# A minibinder against a bacterial cupin domain

A tryptophan on a β-strand was the landmark of this site on the cupin type-2 domain-containing protein of Alkalibacter saccharofermentans, with a phenylalanine, two glutamates and several arginines around it. The structures and binding effects described here came from computation, and none was measured in a laboratory.

Target sequence: MDRIIHTNEEDASWVHRNAHPKYDYFRRNLIPSGEAKQCMCAIYRIQPKKSNYPYHYHLKNEESFYIVSGEGLLRTPEGERKVVAGDYVFFPAGETGAHQLVNASETEILVYLDFDTDNNPEVCFYPDSGKIGVYGEMVRQLYKTSDQVEYYEGE

Starting minibinder, 91 residues: GVEIPYKVNLATITSTQQISLALAVAKELSKRGGTNLSVMKIDKKGNLLIIYARDKNTGDVYRIVVSPKTENSVFADAEEIEESEIDFDDQ

Modelled complex:
């Protein structure tokens, strides 16, 4: 049976991702994985001068940020803009919603809430590196877009 | 276990303090043990902070239980585990 989820970030389970020098962040899923059917919600803490994800956009998922504290530099197809605490940003599905958030501060943590619709399967595009990601129940695969083939090739 | 000088109240610890403490504990244990621990996950269970870390030199994974000792120190007790024991709550 579905339940109301009520949690405080002080009772945290924080996952730390820092395998690459440009990316260093902590994530907590406010809705635990698999407990919602149509959406996801997480809080992110991005270390000074770092990011959490490459520049990307979603095929289906709509995403929004609410900046809790700190300062960010937000890149979109319209250019780069500063974001600050209290800002809300909505990213539509598709190329117009492409984004990357970087912590602009030398010293302060950037904290934001991330809300997404949760389409399964999903496809993400990574324009800077020419990659496509397919994410589903039985598939989590990244491909170079330069590797596309004709439908009957190899058949 | 190891006593680590660190001023914190684990009962009222904030998210920022949890992360700071976890990084400090990993750094101190690395120094004392000649390892290179990288924090993978932080859980709070009551007055305990549970830290999961990988030694970047060996790939070995540890669960570190941090508990109160004094108002100016914590006690850290590390145990080697398999990475598969960690729930990353990935979507």
């Amino acid at each position: 049976m579905d339940r109301i989820i009520h949690t405080n970030e002080e009772d945290a389970s924080w996952v730390h991702r820092n395998a690459h020098p440009k990316y260093d962040y902590f994530r907590r899923n406010l809705i635990p994985s698999g407990e919602a059917k149509q959406c996801m919600c997480a809080i992110y803490r991005i270390q000074p001068k770092k990011s959490n994800y490459p520049y990307h956009y979603h095929l289906k998922n709509e995403e929004s940020f609410y900046i809790v504290s700190g300062e960010g530099l937000l890149r979109t197809p319209e250019g780069e803009r500063k974001v600050v605490a209290g800002d809300y940003v909505f990213f539509p599905a598709g190329e117009t919603g492409a984004h990357q958030l970087v912590n602009a501060s030398e010293t302060e943590i950037l904290v934001y809430l991330d809300f997404d619709t949760d389409n399964n399967p999903e496809v993400c595009f990574y324009p800077d590196s020419g990659k496509i990601g397919v994410y589903g129940e039985m598939v989590r695969q990244l491909y170079k877009t330069s590797d596309q083939v004709e439908y009957y090739e190899g058949e | 276990g190891v006593e680590i000088p660190y001023k914190v109240n684990l009962a009222t610890i904030t998210s920022t303090q949890q992360i700071s403490l976890a990084l400090a504990v990993a750094k101190e244990l690395s120094k004392r043990g000649g390892t290179n621990l990288s924090v993978m996950k932080i859980d709070k269970k009551g007055n305990l902070l549970i830290i999961y870390a990988r030694d970047k030199n060996t790939g070995d994974v540890y669960r570190i239980v941090v508990s109160p000792k004094t108002e100016n120190s914590v006690f850290a007790d590390a145990e080697e585990i398999e990475e598969s024991e960690i729930d990353f709550d990935d979507q």

The binder's second strand paired with the target strand carrying Trp14, its first helix lay against target Trp14 and Phe26, and its C-terminal tail reached target Arg17, Arg27 and Asn29. Each step made replacements in the incumbent, the best design up to that point, and was judged against it.

Step 1. The binder received p.Ser15Gly and p.Ile42Leu. Ser15, in the first helix, had hydrogen-bonded to target Glu9 and Glu10 and leaned on Trp14, while Ile42, in the second strand, had paired with the Trp14 backbone and touched Phe26. Predicted binding was far lower. The variant could not be placed reliably, so neither replacement could be singled out.

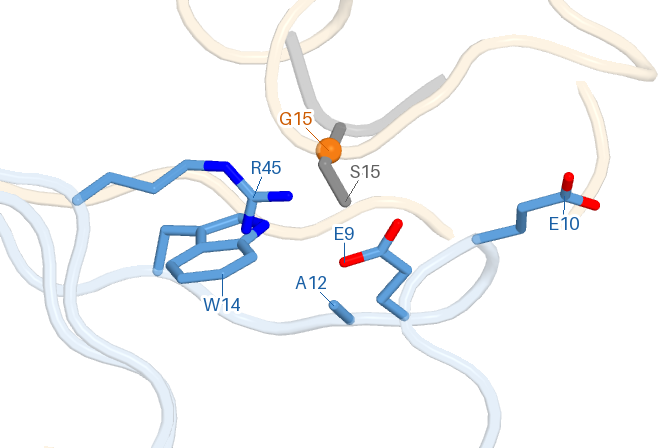
Binder p.Ser15Gly near target Glu9, Glu10 and Trp14, with the old side chain gray, the new one orange and target residues blue. These views use one predicted model apiece and draw its polar contacts as dashes; the discussion ignores those that don't recur across predictions.

Step 2. Here p.Ser15Gly came with p.Thr16Asp, at the next helix position, where threonine had hydrogen-bonded to target Arg45. The variant was predicted to bind more avidly and became the incumbent. Asp16 formed a salt bridge with Arg45, the Gly15 backbone bonded to target Glu10 and Trp14, and binder Ile42 shifted from Phe26 to Trp14. A carboxylate plausibly suited the arginine better than a neutral hydroxyl, although this step did not separate the two replacements.

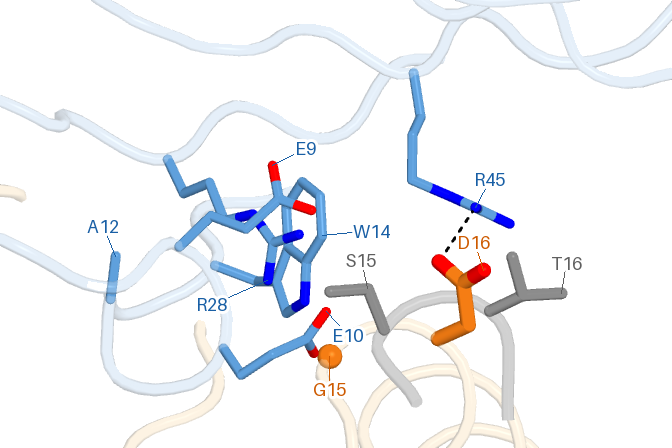
Binder p.Ser15Gly and p.Thr16Asp with target Glu10, Trp14 and Arg45.

Step 3. Next, p.Asp16Trp replaced the partner of target Arg45, and p.Ile42Asn the side chain resting on target Trp14. Together they loosened predicted binding drastically, and no trustworthy complex emerged. Either losing the charge pair or putting a polar amide against an aromatic surface could have been responsible.

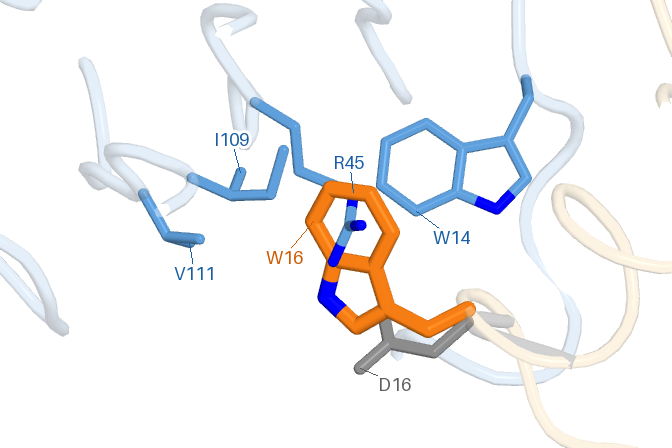
Binder p.Asp16Trp, laid onto the earlier pose, near target Trp14 and Arg45.

Step 4. Both p.Ser38Ala and p.Met40Ile fell in the binder's second strand, where Ser38 had hydrogen-bonded to target Asn18 and Met40 had paired with the His16 backbone. The modelled interface bound worse. Ile40 kept the pairing, but Ala38 had no lasting contact, and binder Lys41 and Phe88 came off target Val15 and Arg17. The missing hydroxyl or the newly branched side chain may have unsettled this end of the strand.

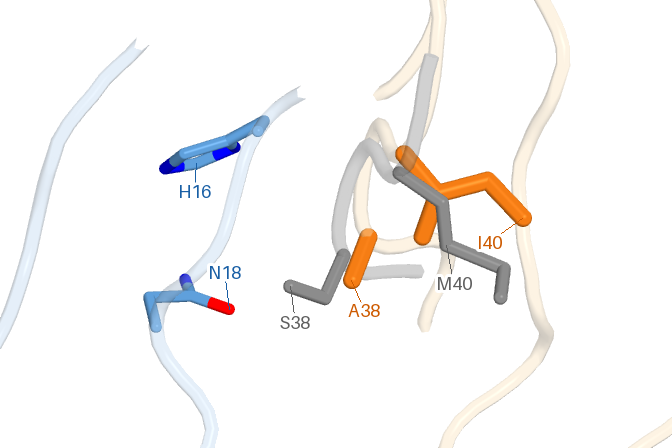
Binder p.Ser38Ala and p.Met40Ile beside target His16 and Asn18.

Step 5. In the tail, p.Asp90Lys replaced a residue that had formed salt bridges with target Arg17 and Arg27 and a backbone bond to Ser33. In the prediction, the variant seemed to bind far less strongly. Lys90 only grazed target Ser13, and binder Phe88 and Asp89 lost their backbone bonds to Arg27. The arginines probably repelled the positive charge, displacing the tail.

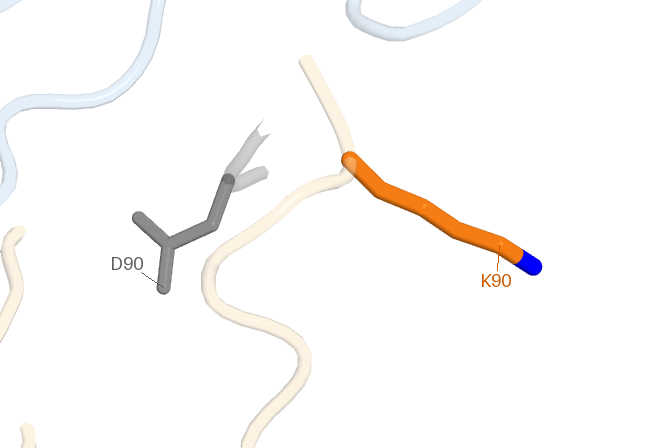
Binder p.Asp90Lys, with the old binder laid onto the new pose and no target residue near enough to draw.

Step 6. This time p.Ile42Leu was made alone, where isoleucine had paired with target Trp14 and rested on its side chain. With it in place, computed binding was stronger, and it was carried forward. Leu42 kept the pairing and touched both Trp14 and Phe26, perhaps because leucine branches farther from the backbone. The binder helix also moved its hydrogen bonds toward target Glu9. This design differed from the step 1 variant only by Asp16, which showed how much that residue mattered in this setting.

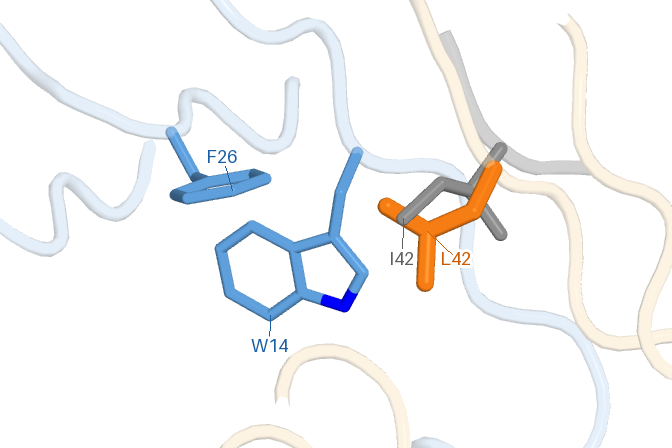
Binder p.Ile42Leu with target Trp14 and Phe26.

Step 7. The replacement p.Asp89Leu removed a tail residue whose backbone and side chain had made a web of hydrogen bonds with target Arg27, Asn29 and Ser33. Predicted binding was much lower. Leu89 found no stable partner, binder Phe88 lost its bond to target Arg27, and Asp90 its salt bridge to Arg17. The carboxylate had apparently held the tail in place, which a hydrocarbon side chain could not do.

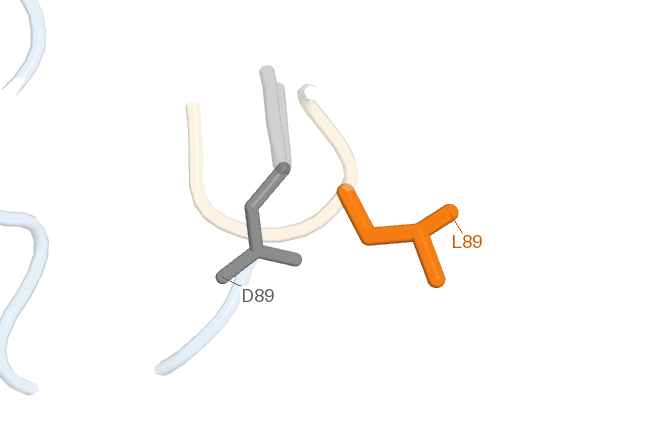
Binder p.Asp89Leu, with the old binder laid onto the new pose and no target residue in drawing range.

Step 8. The binder took p.Lys44Asn and p.Gln91Ser. Lys44, in the second strand, had paired with target Ala12 and touched Glu10, while the terminal Gln91 had rested on target Met40. The variant was expected to bind far less avidly. Asn44 bonded to the Glu10 backbone but lost the Ala12 pairing, and the Ser91 backbone reached target Arg140. Frayed strand pairing, or the loss of a positive charge near acidic residues, might have contributed.

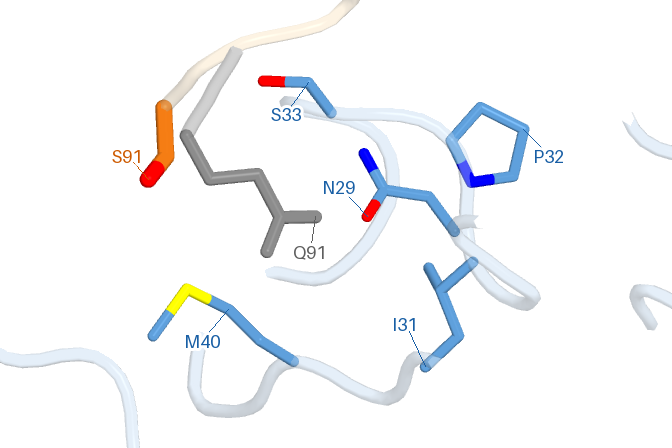
Binder p.Gln91Ser near target Pro32, Ser33 and Met40.

Step 9. Then came p.Thr14His, at a loop residue that had only brushed target Glu9, and p.Lys41Leu, at a strand residue lying against target Val15. The pair loosened modelled binding severely, leaving the binder without a dependable position. Leucine would seem a reasonable neighbour for valine, and the contacts offered no explanation.

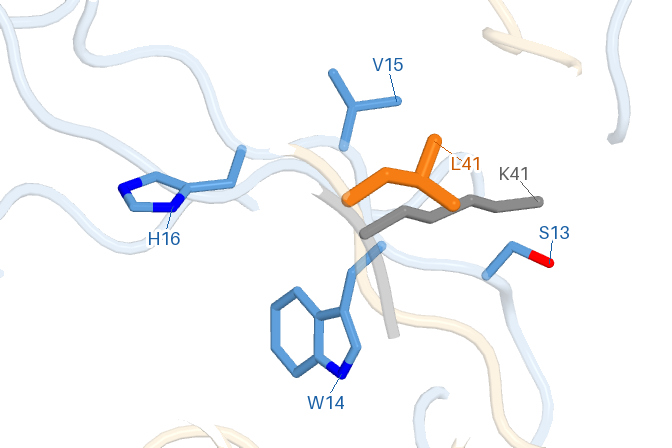
Binder p.Lys41Leu beside target Ser13, Trp14, Val15 and His16.

Step 10. This step combined p.Gly15Glu and p.Asp43Ser. The Gly15 backbone had bonded to target Glu9, and Asp43, in the second strand, to target Ser13. The computed interface bound far worse, with no credible arrangement of the chains. Glutamate may have added bulk and like charge beside target Glu9, though the change at binder position 43 could also have mattered.

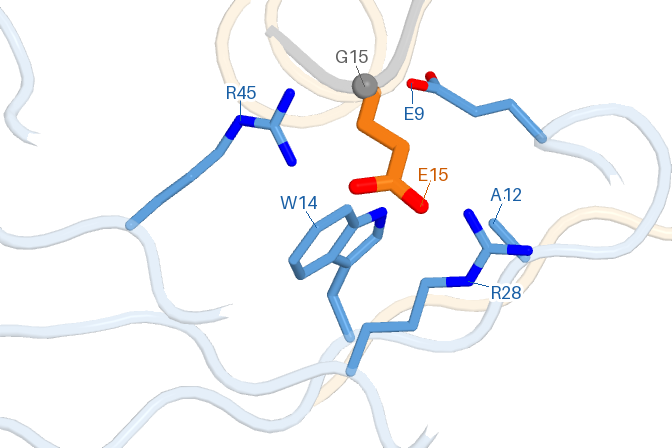
Binder p.Gly15Glu, laid onto the earlier pose, near target Glu9, Trp14 and Arg45.

Step 11. The replacements p.Ser20Asp, in the first helix, and p.Ser67Thr, in the fourth strand, altered residues with no persistent target contact. The variant seemed, by prediction, to bind more strongly and became the incumbent. Neither new residue engaged the target, so contacts did not account for the gain. Threonine's preference for strands or a longer-range effect of the charge might have helped.

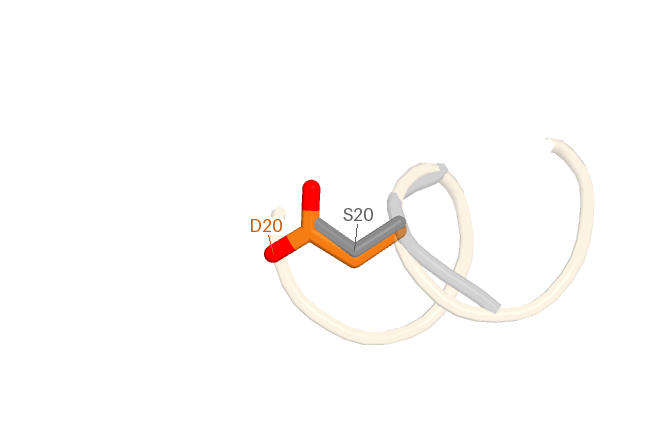
Binder p.Ser20Asp, with no target residue close enough to draw.

Step 12. Here p.Gln18Glu accompanied p.Asp90Glu. Gln18, in the helix, had hydrogen-bonded to target Trp14 and the Glu9 backbone, while Asp90 by now only skimmed target Arg27 and Ser33. With both in place, predicted binding was much weaker. Glu90 formed salt bridges with target Arg17 and Arg27, and Glu18 with Arg28, but Glu18 also sat close to target Glu10, and binder Lys44 and Gly46 lost backbone bonds. Repulsion and poorer pairing may have outweighed the new bridges.

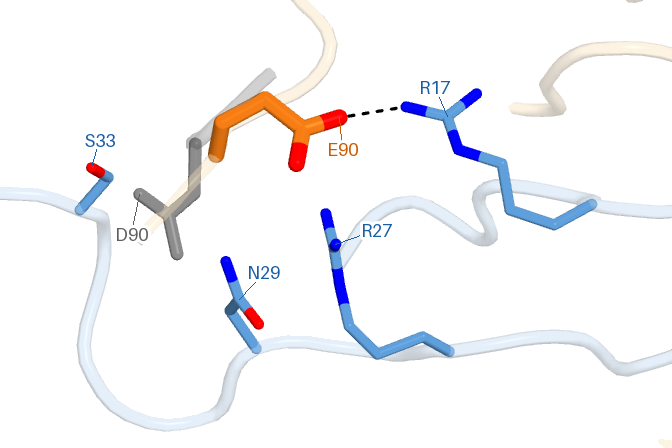
Binder p.Asp90Glu with target Arg17, Arg27, Asn29 and Ser33.

Step 13. With p.Asp16Ala and p.Asp90Ser, the binder gave up the aspartate bridging to target Arg45 and the one lightly touching target Arg27 and Ser33. Modelled binding was far lower, and the complex was too uncertain to read. Given steps 1 and 6, losing Asp16 was the likelier cause, though it was not isolated here.

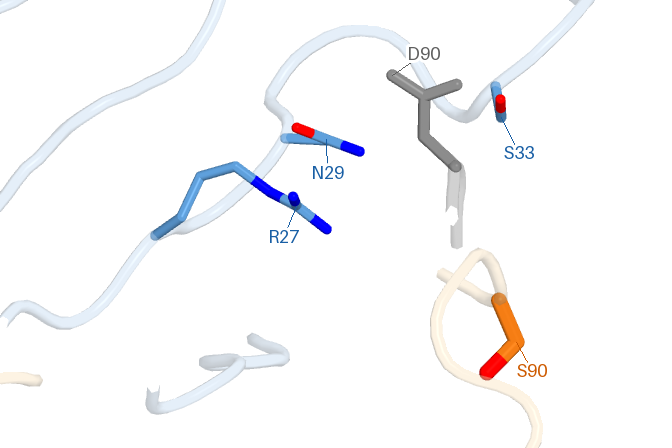
Binder p.Asp90Ser, laid onto the earlier pose, near target Arg27, Asn29 and Ser33.

Step 14. In the fifth strand, p.Ala76Leu enlarged a residue that had no regular contact with the target. The variant was predicted to bind about as well as the incumbent and was not kept. Leu76 also stayed clear of the target, which probably explained the indifference.

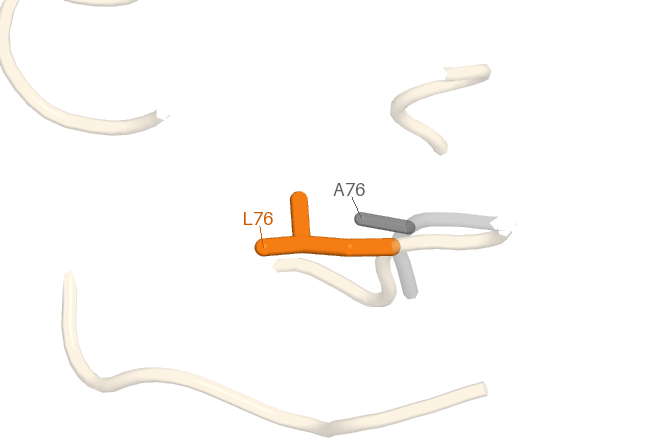
Binder p.Ala76Leu, with no target residue near enough to show.

Step 15. The tail received p.Asp89Ser and p.Gln91Met. Asp89 had bonded to target Arg27, Asn29 and Ser33, whereas Gln91 no longer had a fixed partner. The pair loosened computed binding greatly. Ser89 scarcely reached Ser33, Met91 settled against target Ser13, Trp14 and Val15, and binder Phe88 lost its bond to Arg27. The tail had rearranged, plausibly because a short hydroxyl could not stand in for the carboxylate.

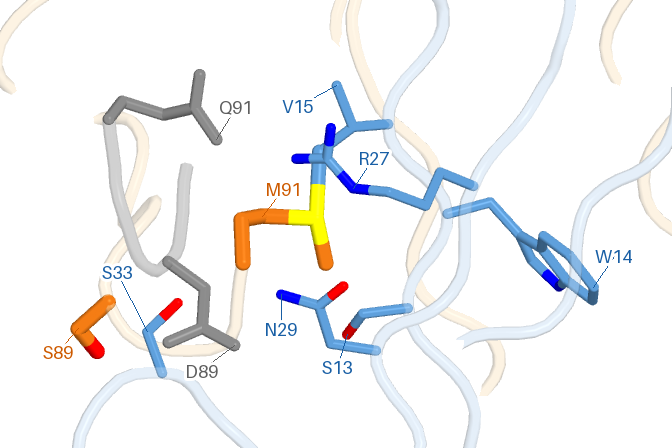
Binder p.Asp89Ser and p.Gln91Met, with the old binder laid onto the new pose, near target Trp14, Val15, Asn29 and Ser33.

Step 16. In the helix, p.Ile19Leu changed a side chain that had nestled against both target Trp14 and Phe26. The predicted interface bound far worse. Leu19 kept only Phe26, and binder Gly15 and Gln18 lost their hydrogen bonds to the target. Isoleucine's shape apparently seated the helix, so the same exchange that had helped at binder position 42 was costly here.

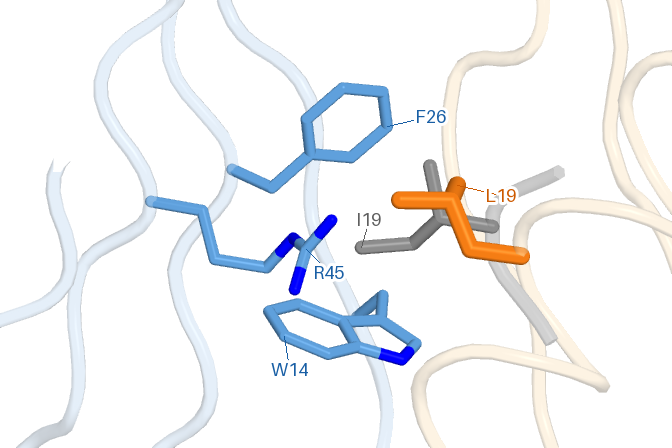
Binder p.Ile19Leu with target Trp14, Phe26 and Arg45.

Step 17. The replacement p.Asp89Leu was made in the newer incumbent, where Asp89 still bonded to target Arg27, Asn29 and Ser33. The modelled variant seemed to bind much less strongly. As in step 7, Leu89 made no lasting contact, binder Phe88 lost its bond to target Arg27 and Lys41 left Val15, again suggesting that the aspartate organized its neighbours.

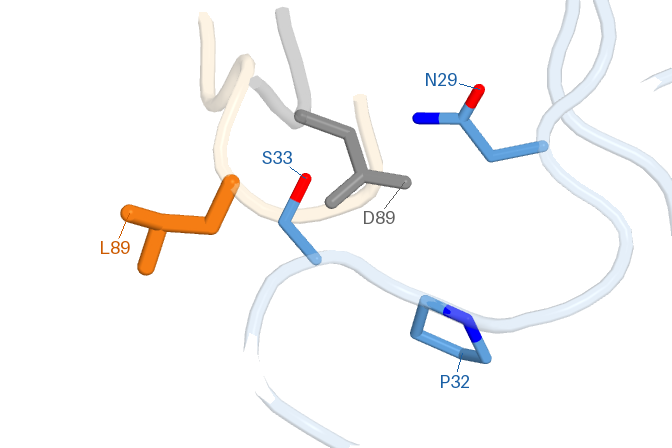
Binder p.Asp89Leu near target Asn29, Pro32 and Ser33.

Step 18. Here p.Gly46Ile was paired with p.Asp89Thr. Gly46, in a loop after the second strand, had made backbone bonds to target Glu10 and Asp11, and Asp89 had its usual partners around target Asn29. With these in place, expected binding was far weaker. Ile46 lost contact, and Thr89 merely brushed target Pro32 and Ser33. Isoleucine may have been unable to follow glycine's backbone path, while threonine, like leucine and serine, lacked the carboxylate.

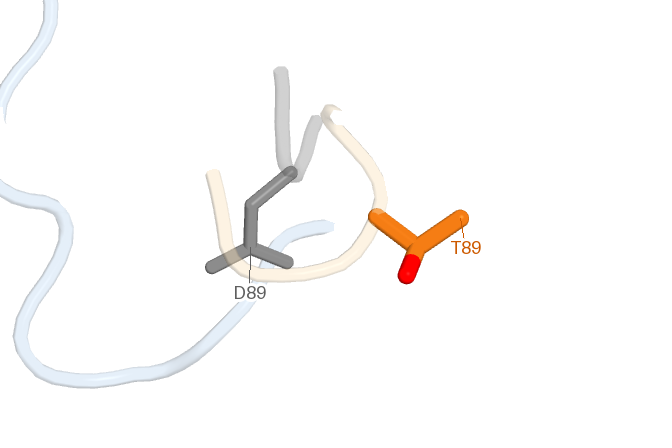
Binder p.Asp89Thr, with the old binder laid onto the new pose and no target residue close enough to show.

The best design overall came from step 11 and carried p.Ser15Gly, p.Thr16Asp, p.Ser20Asp, p.Ile42Leu and p.Ser67Thr. Its interface was modelled with confidence, and its predicted binding was far better than that of the starting design.

Final sequence: GVEIPYKVNLATITGDQQIDLALAVAKELSKRGGTNLSVMKLDKKGNLLIIYARDKNTGDVYRIVVTPKTENSVFADAEEIEESEIDFDDQ

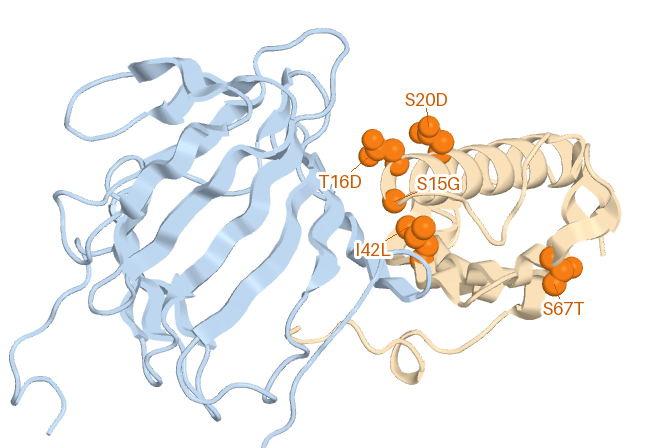
The final complex, with the target pale blue, the binder pale orange and side chains that differ from the start as orange spheres.

The predictions favored a binder strand paired along target Ala12 to His16, extended by Gly46 bonding to target Glu10 and Asp11. Target Trp14 and Phe26 called for closely fitted aliphatic side chains, isoleucine at binder position 19 and leucine at 42. In the helix, the preferred arrangement was Asp16 facing target Arg45, with a small residue at 15 and neutral Gln18 beside the target's glutamates. In the tail, binder Phe88 lay against target Val15 and Arg17, and Asp89 supplied hydrogen bonds to Asn29 and Ser33 that no tested substitute maintained. The predictions argued against removing Asp16 or Asp89, placing a positive charge at binder position 90 among the arginines and, less certainly, adding acids near target Glu9 and Glu10 or trading backbone pairing for new side-chain contacts.